# Side-chain replacements in a nanobody against a PTS EIIB domain

The target was a PTS EIIB type-2 domain-containing protein from Bacillota.

Target sequence: MAGKLKLLVCCGNGAGTSMMIKLNVEKVTKKMGLGIQEIRHCAVSEGKSAAGQYDIVLCSKNFVSMFADAEKRGTKIVGLKNVMSAKEIEEGLAAAINK

Starting nanobody, numbered sequentially along the chain: QVQLVESGGGPVEAGGSLRLSCAASGRTFDGYIDAWFRQAPGKEREFLSVLGVFGTILSIADSVKGRFTMSRDPAKITVYLQMNGLKPEDTAVYYCAAQRVSFHFDRRSPSDYDDWGQGTQVTVSS

Backbone model:
């Protein structure tokens, strides 16, 4: 990786809820000082097929199993209990980038 | 230039408690993670705990889990280590350290931390 992360946010349908979660993830990554190439949001069904193109998928905890194929290929899957929690997002991202 | 200053060390009886402080200057919390390490005589520096930008404890060493807790003061650039149930084997110089978060960072390795305090001595009597 060129030192910048590609993130995919998939938390249900692809509409306003995923957009708000994406905006929150953007704020968290900025505060963490992470280099971000892209943050995309989409519906879970679209995310399932696209996930392998991303470094990290953030989704509601209920959807983690849908990304099992991408996880086997190296994509990190962060399941969130509270998708708006900055602390939970930080914890998940930190764990995903830790070697 | 980032500067870290530890305080709050000293002698304490076994079973006692102590709170260490690490005051930072020359930075904000943004883009940094903060950690505590310790070094007992004749040993290498040992990782204790690391705190994220939002005050999340991101990792803690098994040797101190349940006894030590990191926190911070959001109004000051100050990180704390609350130490409870102290034992003689906790005797060491305690250091705070900071690093920029990166894609390949090793949160537990001292060599990945750029900024270090001078250390504060904790001595636990039996």

All structures and binding effects described here were predicted by computation, and none was measured.

## V101I and R107V

Against the target, the V101I/R107V mutant was predicted to perform better than the starting nanobody. In CDR3, V101 had only grazed the target, whereas the longer isoleucine rested against target M32 and I97, plausibly improving hydrophobic contact. V107 kept the arginine's contact with target N98 and added a backbone hydrogen bond to it. Nearby, binder H104 gained a main-chain hydrogen bond with target I97 as binder F105 lost contact with that residue. Both replacements entered the template, the best design so far.

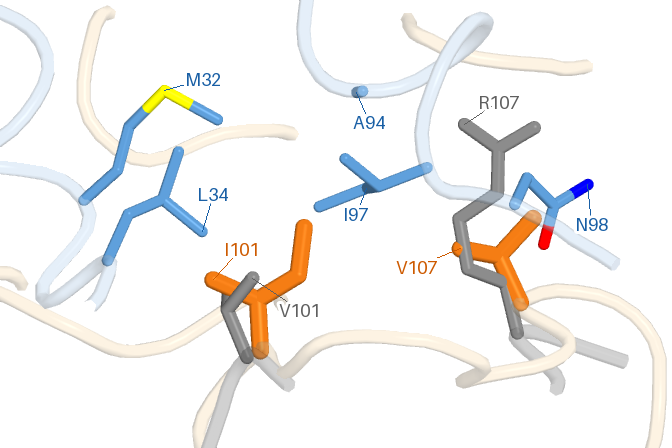
V101I and R107V near target M32, I97 and N98, with old side chains gray, new ones orange and target residues blue. Here and below, any dashes link polar atoms that lie close in one sampled model; some don't hold up in repeat predictions, and the text doesn't count them.

## G52R and T56E

With G52R and T56E applied, predicted binding fell sharply, and no reliable pose emerged. In CDR2, G52 had lain at the edge of target E90, and T56 against target E91. A glutamate beside these acids may have been repelled, although the arginine's part could not be separated.

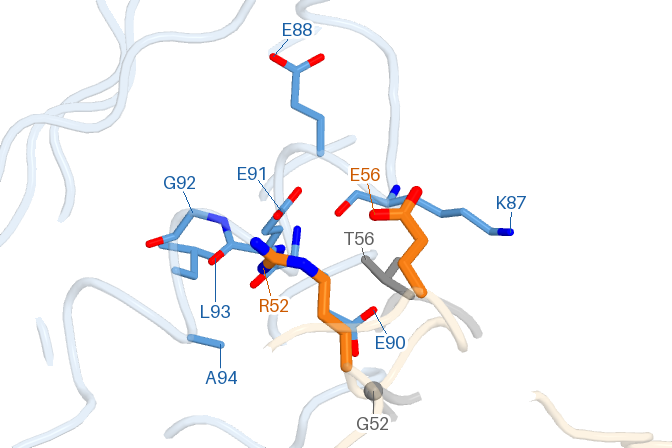
G52R and T56E overlaid on the template's pose, near target E90, E91 and A94.

## G31K and V53I

The binder was changed by G31K and V53I, and severe impairment was predicted. Binder G31, in CDR1, had shared a main-chain hydrogen bond with target K31, while binder V53 had touched target K31 and M32. The mutant could not be placed with confidence. Like charges or crowding might have disturbed this close approach.

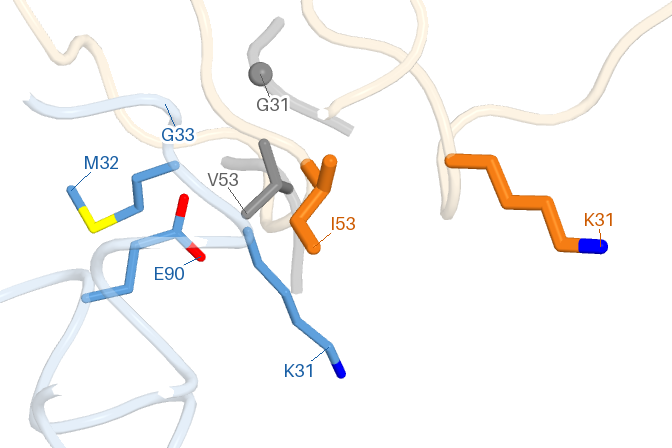
G31K and V53I beside target K31, M32 and E90.

## T56R and F103V

In the T56R/F103V mutant, the modelled association was far weaker than in the template, and its geometry uncertain. Binder F103 had reached target L5 and I97, a hydrophobic patch for which valine was perhaps too short. Arginine at 56 offered a complementary charge to target E91, but any benefit was not apparent in this pairing.

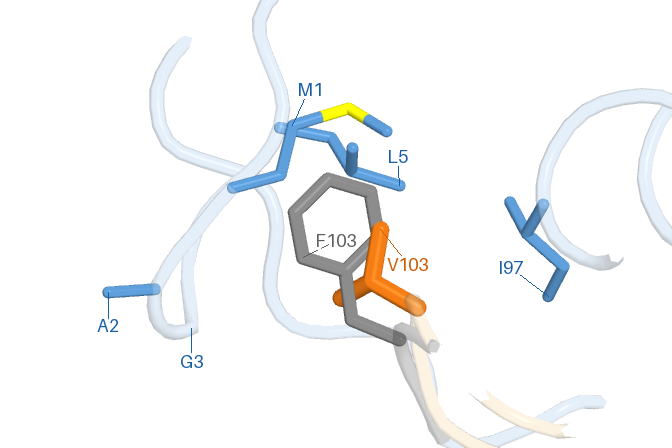
F103V near target G3, L5 and I97.

## G31P, F54I and F105I

With the template as the baseline, G31P, F54I and F105I greatly lowered predicted affinity, leaving no dependable pose. Binder F54 had lain among target V28, K31, A86 and E90, a surface that isoleucine might cover less fully. Binder G31 and F105 had formed main-chain hydrogen bonds with target K31 and K99, respectively. Proline and β-branched isoleucine restrict the backbone and could have strained these bonds.

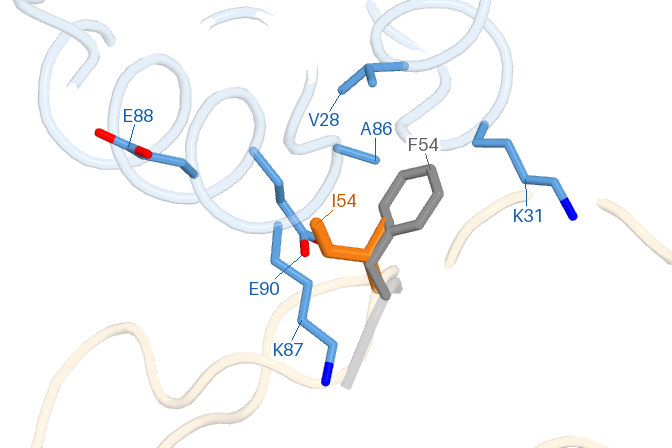
F54I overlaid on the template's pose, among target V28, K31, A86 and E90.

## G52Y and F103L

With G52Y and F103L, the binder was predicted to hold the target much more tightly. Where glycine had offered almost nothing, Y52 lay against target M32, E90 and A94 and formed a hydrogen bond with target N98. Tyrosine apparently suited the site by combining a broad ring with a polar tip. L103 retained target L5 and I97 and added G3.

Binder T56 also gained a backbone hydrogen bond to target E90, though binder V53 lost contact with target M32 and binder I101 with target I97. The new contacts pointed toward tyrosine as the larger contributor, but it was not tested alone. This mutant became the template.

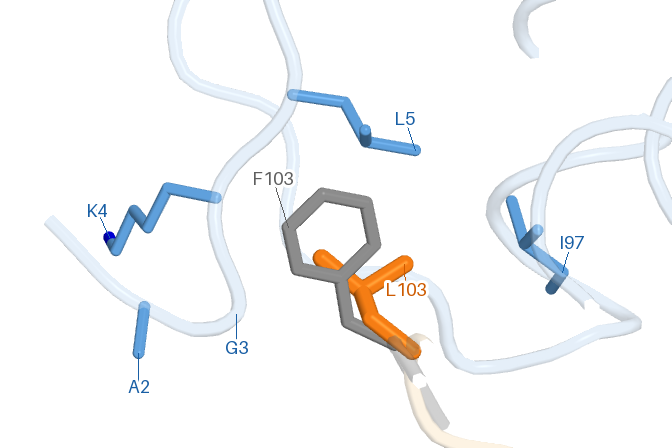
F103L near target G3, L5 and I97.

## L103P and D106L

The L103P/D106L mutant was predicted to perform far worse than the template and had no settled pose. Proline probably surrendered the leucine's reach to target G3, L5 and I97 while constraining CDR3. Binder D106 had scarcely met target K99, but leucine removed any attraction to that positive charge.

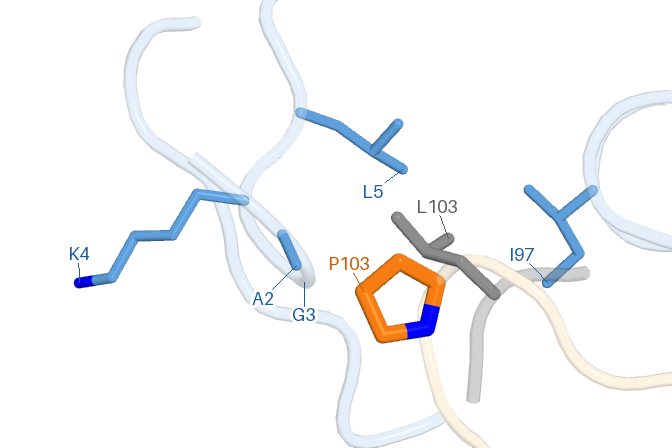
L103P overlaid on the template's pose, near target G3, L5 and I97.

## G31L and V107L

When G31L and V107L were applied, computed binding dropped steeply, with no trustworthy arrangement. Binder G31 had again been replaced where its backbone met target K31, suggesting a need for glycine's small size or flexibility. Binder V107 had touched target N98, but size alone seemed a poor explanation there, since arginine had been accommodated.

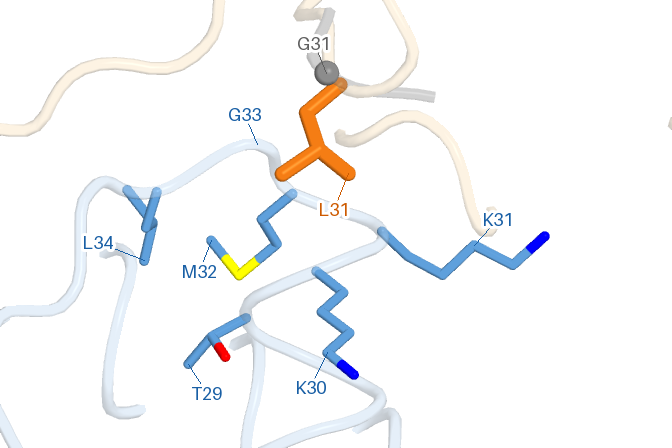
G31L beside target K30, K31 and M32.

## F54L, S102G and D106E

The replacements F54L, S102G and D106E brought a large predicted impairment, and the complex was poorly defined. Binder S102 and D106 had been marginal neighbours of target I97 and K99, whereas binder F54 had spanned target V28, K31, A86, K87 and E90. Loss of its ring was a plausible cause, though glycine might also have loosened CDR3.

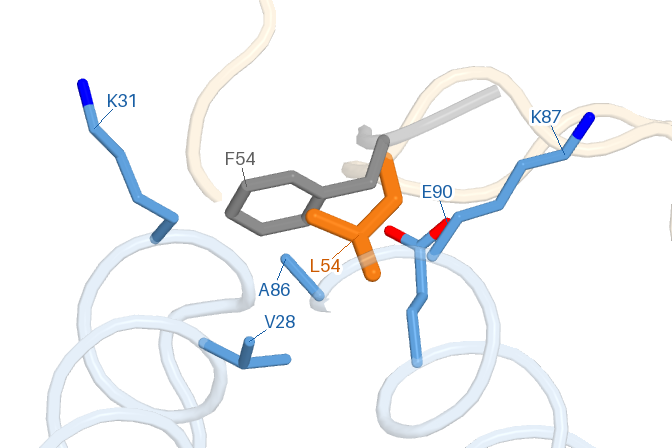
F54L overlaid on the template's pose, among target V28, K31, A86, K87 and E90.

## Y52N, G55Y and F105W

In the Y52N/G55Y/F105W mutant, predicted binding was much weaker than in the template, with no convincing pose. Asparagine was probably too short to cover target M32 and A94 and still reach N98. The other replacements added bulk where binder G55 had skirted target K87 and E90, and where the backbone of binder F105 had bonded to target K99.

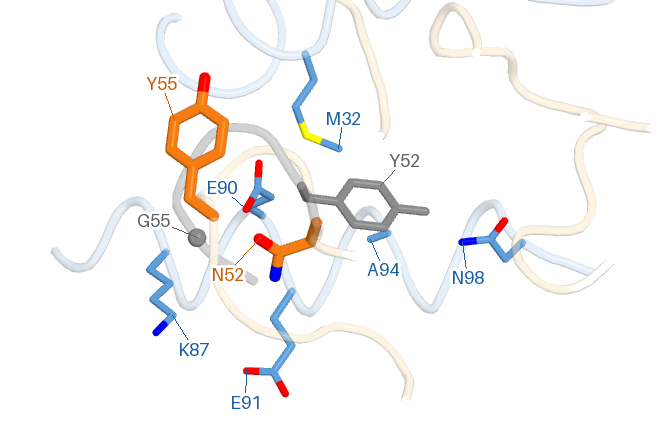
Y52N and G55Y overlaid on the template's pose, near target M32, K87, E90 and N98.

## F54L, L58F and I101S

Relative to the template, F54L, L58F and I101S reduced expected affinity greatly, and the binder's placement became uncertain. Besides losing the ring at 54, the mutant enlarged binder L58, which had fitted against target A94, A95 and N98. It also put a small polar serine where binder I101 had met target M32. Any of these could have spoiled the hydrophobic fit.

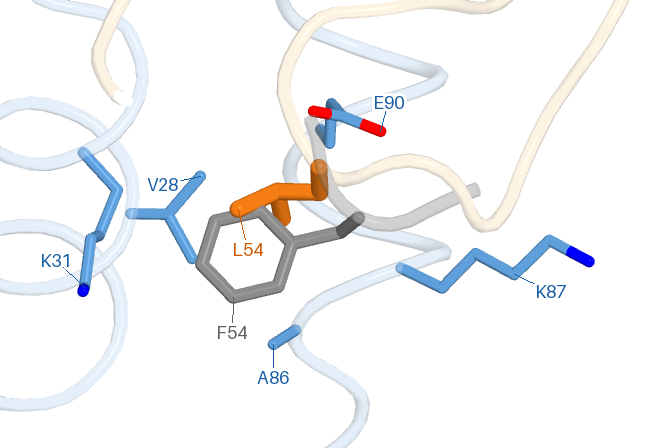
F54L overlaid on the template's pose, near target V28, K31, A86, K87 and E90.

## I33L, F105M and D112E

Carrying I33L, F105M and D112E, the binder was predicted to bind more tightly than the template. M105 preserved the main-chain hydrogen bond with target K99 and added contact with target N98, perhaps because methionine is more pliable than phenylalanine. Binder V107 gained its own main-chain bond to target K99. Binder L33, unlike the isoleucine before it, just brushed target N98, while neither acid at 112 made a lasting contact. All three replacements entered the template, their separate contributions unknown.

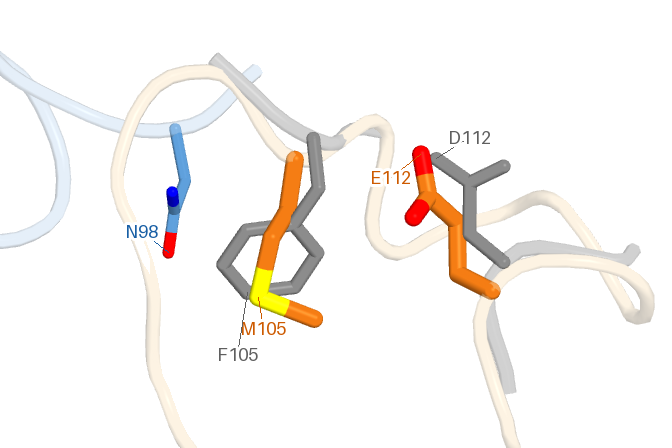
F105M and D112E, shown with target N98.

## Y52H and D106Y

The Y52H/D106Y mutant fared far worse than the template in the prediction and yielded no secure pose. Histidine kept a ring at 52 but probably lacked tyrosine's reach to target N98. Binder D106 had by then settled against target K99, so exchanging its negative charge for a bulky ring could also have been costly.

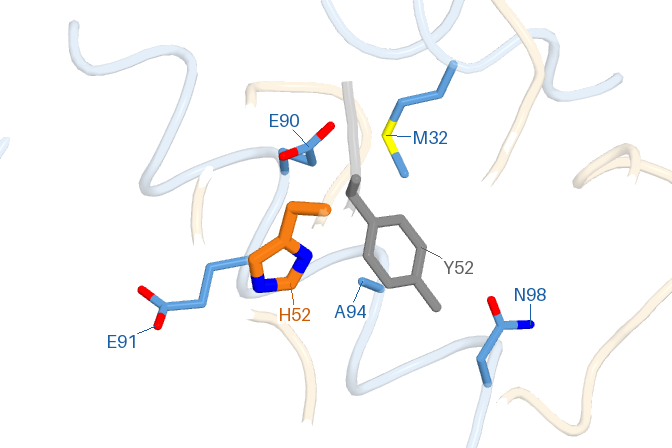
Y52H overlaid on the template's pose, near target M32, E90, A94 and N98.

## Y52N and M105F

With Y52N and M105F introduced, predicted binding declined sharply, and the pose was unresolved. Phenylalanine at 105 had been accommodated earlier, though without methionine's contact with target N98. Suspicion therefore fell mainly on the loss of binder Y52, which had bridged target M32, E90, A94 and N98.

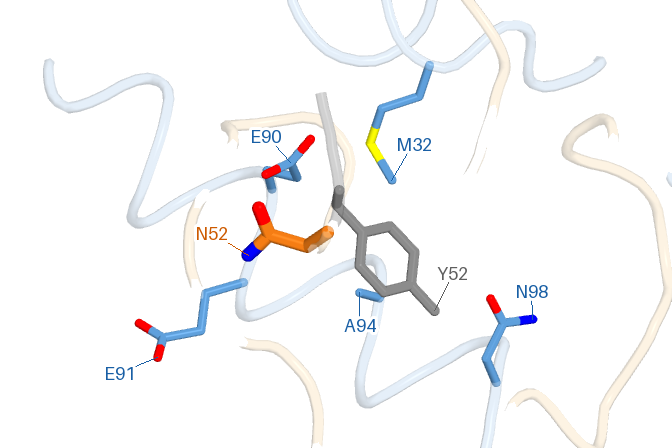
Y52N overlaid on the template's pose, near target M32, E90, A94 and N98.

## F54W and V107W

The binder received F54W and V107W, and a large impairment was computed, without a credible pose. Tryptophan kept position 54 aromatic but may have fitted poorly among target V28, K31 and A86. At 107, its rigid bulk could have disrupted the valine's contact with target N98 and main-chain bond to K99.

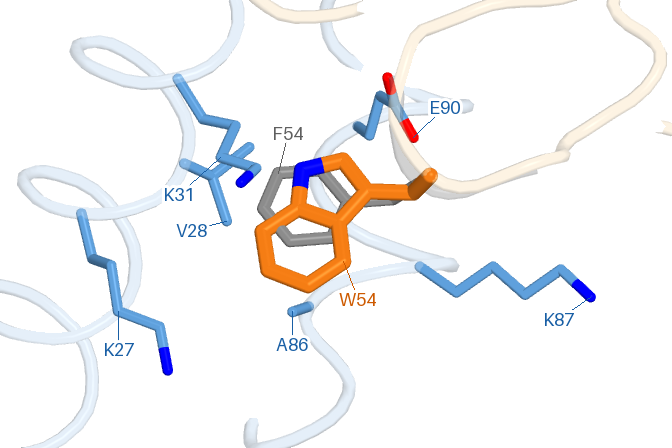
F54W among target V28, K31, A86, K87 and E90.

## F54P, L103F and R108I

In the F54P/L103F/R108I mutant, the modelled interaction was far weaker than in the template, with no firm placement. Phenylalanine at 103 had previously fitted against target L5 and I97, and binder R108 had only grazed target K99. Proline at 54 was the likeliest culprit, since it removed the ring and could have disturbed the backbone hydrogen bond to target E90.

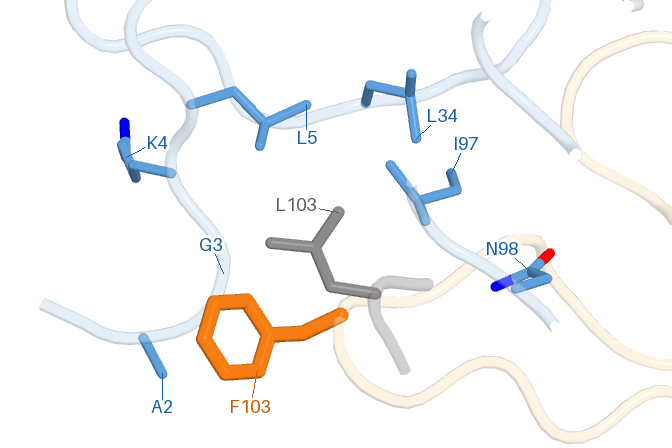
L103F overlaid on the template's pose, near target G3, L5 and I97.

## The resulting design

The best design combined I33L, G52Y, V101I, F103L, F105M, R107V and D112E. It was predicted to bind far better than the starting nanobody, with a confidently modelled interface.

Final sequence: QVQLVESGGGPVEAGGSLRLSCAASGRTFDGYLDAWFRQAPGKEREFLSVLYVFGTILSIADSVKGRFTMSRDPAKITVYLQMNGLKPEDTAVYYCAAQRISLHMDVRSPSEYDDWGQGTQVTVSS

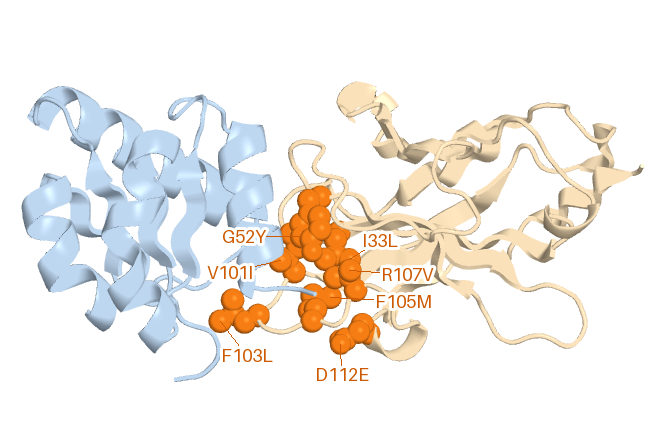
The whole final complex, with the target pale blue, the binder pale orange and side chains that differ from the start as orange spheres.

## What this target asks of a binder

The predictions favored a closely fitted CDR2 against the target's helices: phenylalanine at 54 among V28, K31, A86, K87 and E90, and tyrosine at 52 reaching from M32 to N98. Binder V53 and T56 supplied hydrogen bonds to target E90, and binder L58 covered target A94 and A95. In CDR1, D30 formed a salt bridge with target K31, and G31 bonded to its backbone.

In CDR3, they favored aliphatic side chains: isoleucine at 101 against target M32, leucine at 103 against target L5 and I97, and methionine at 105 and valine at 107 against target N98. Main-chain hydrogen bonds from binder H104, M105 and V107 secured this loop to target I97 and K99.

The predictions argued against replacing binder G31, F54 or D106, exchanging Y52 for a shorter polar residue, putting a charge at 56, or introducing proline at contact positions. Because every replacement came with others, these cautions remained inferences from combinations.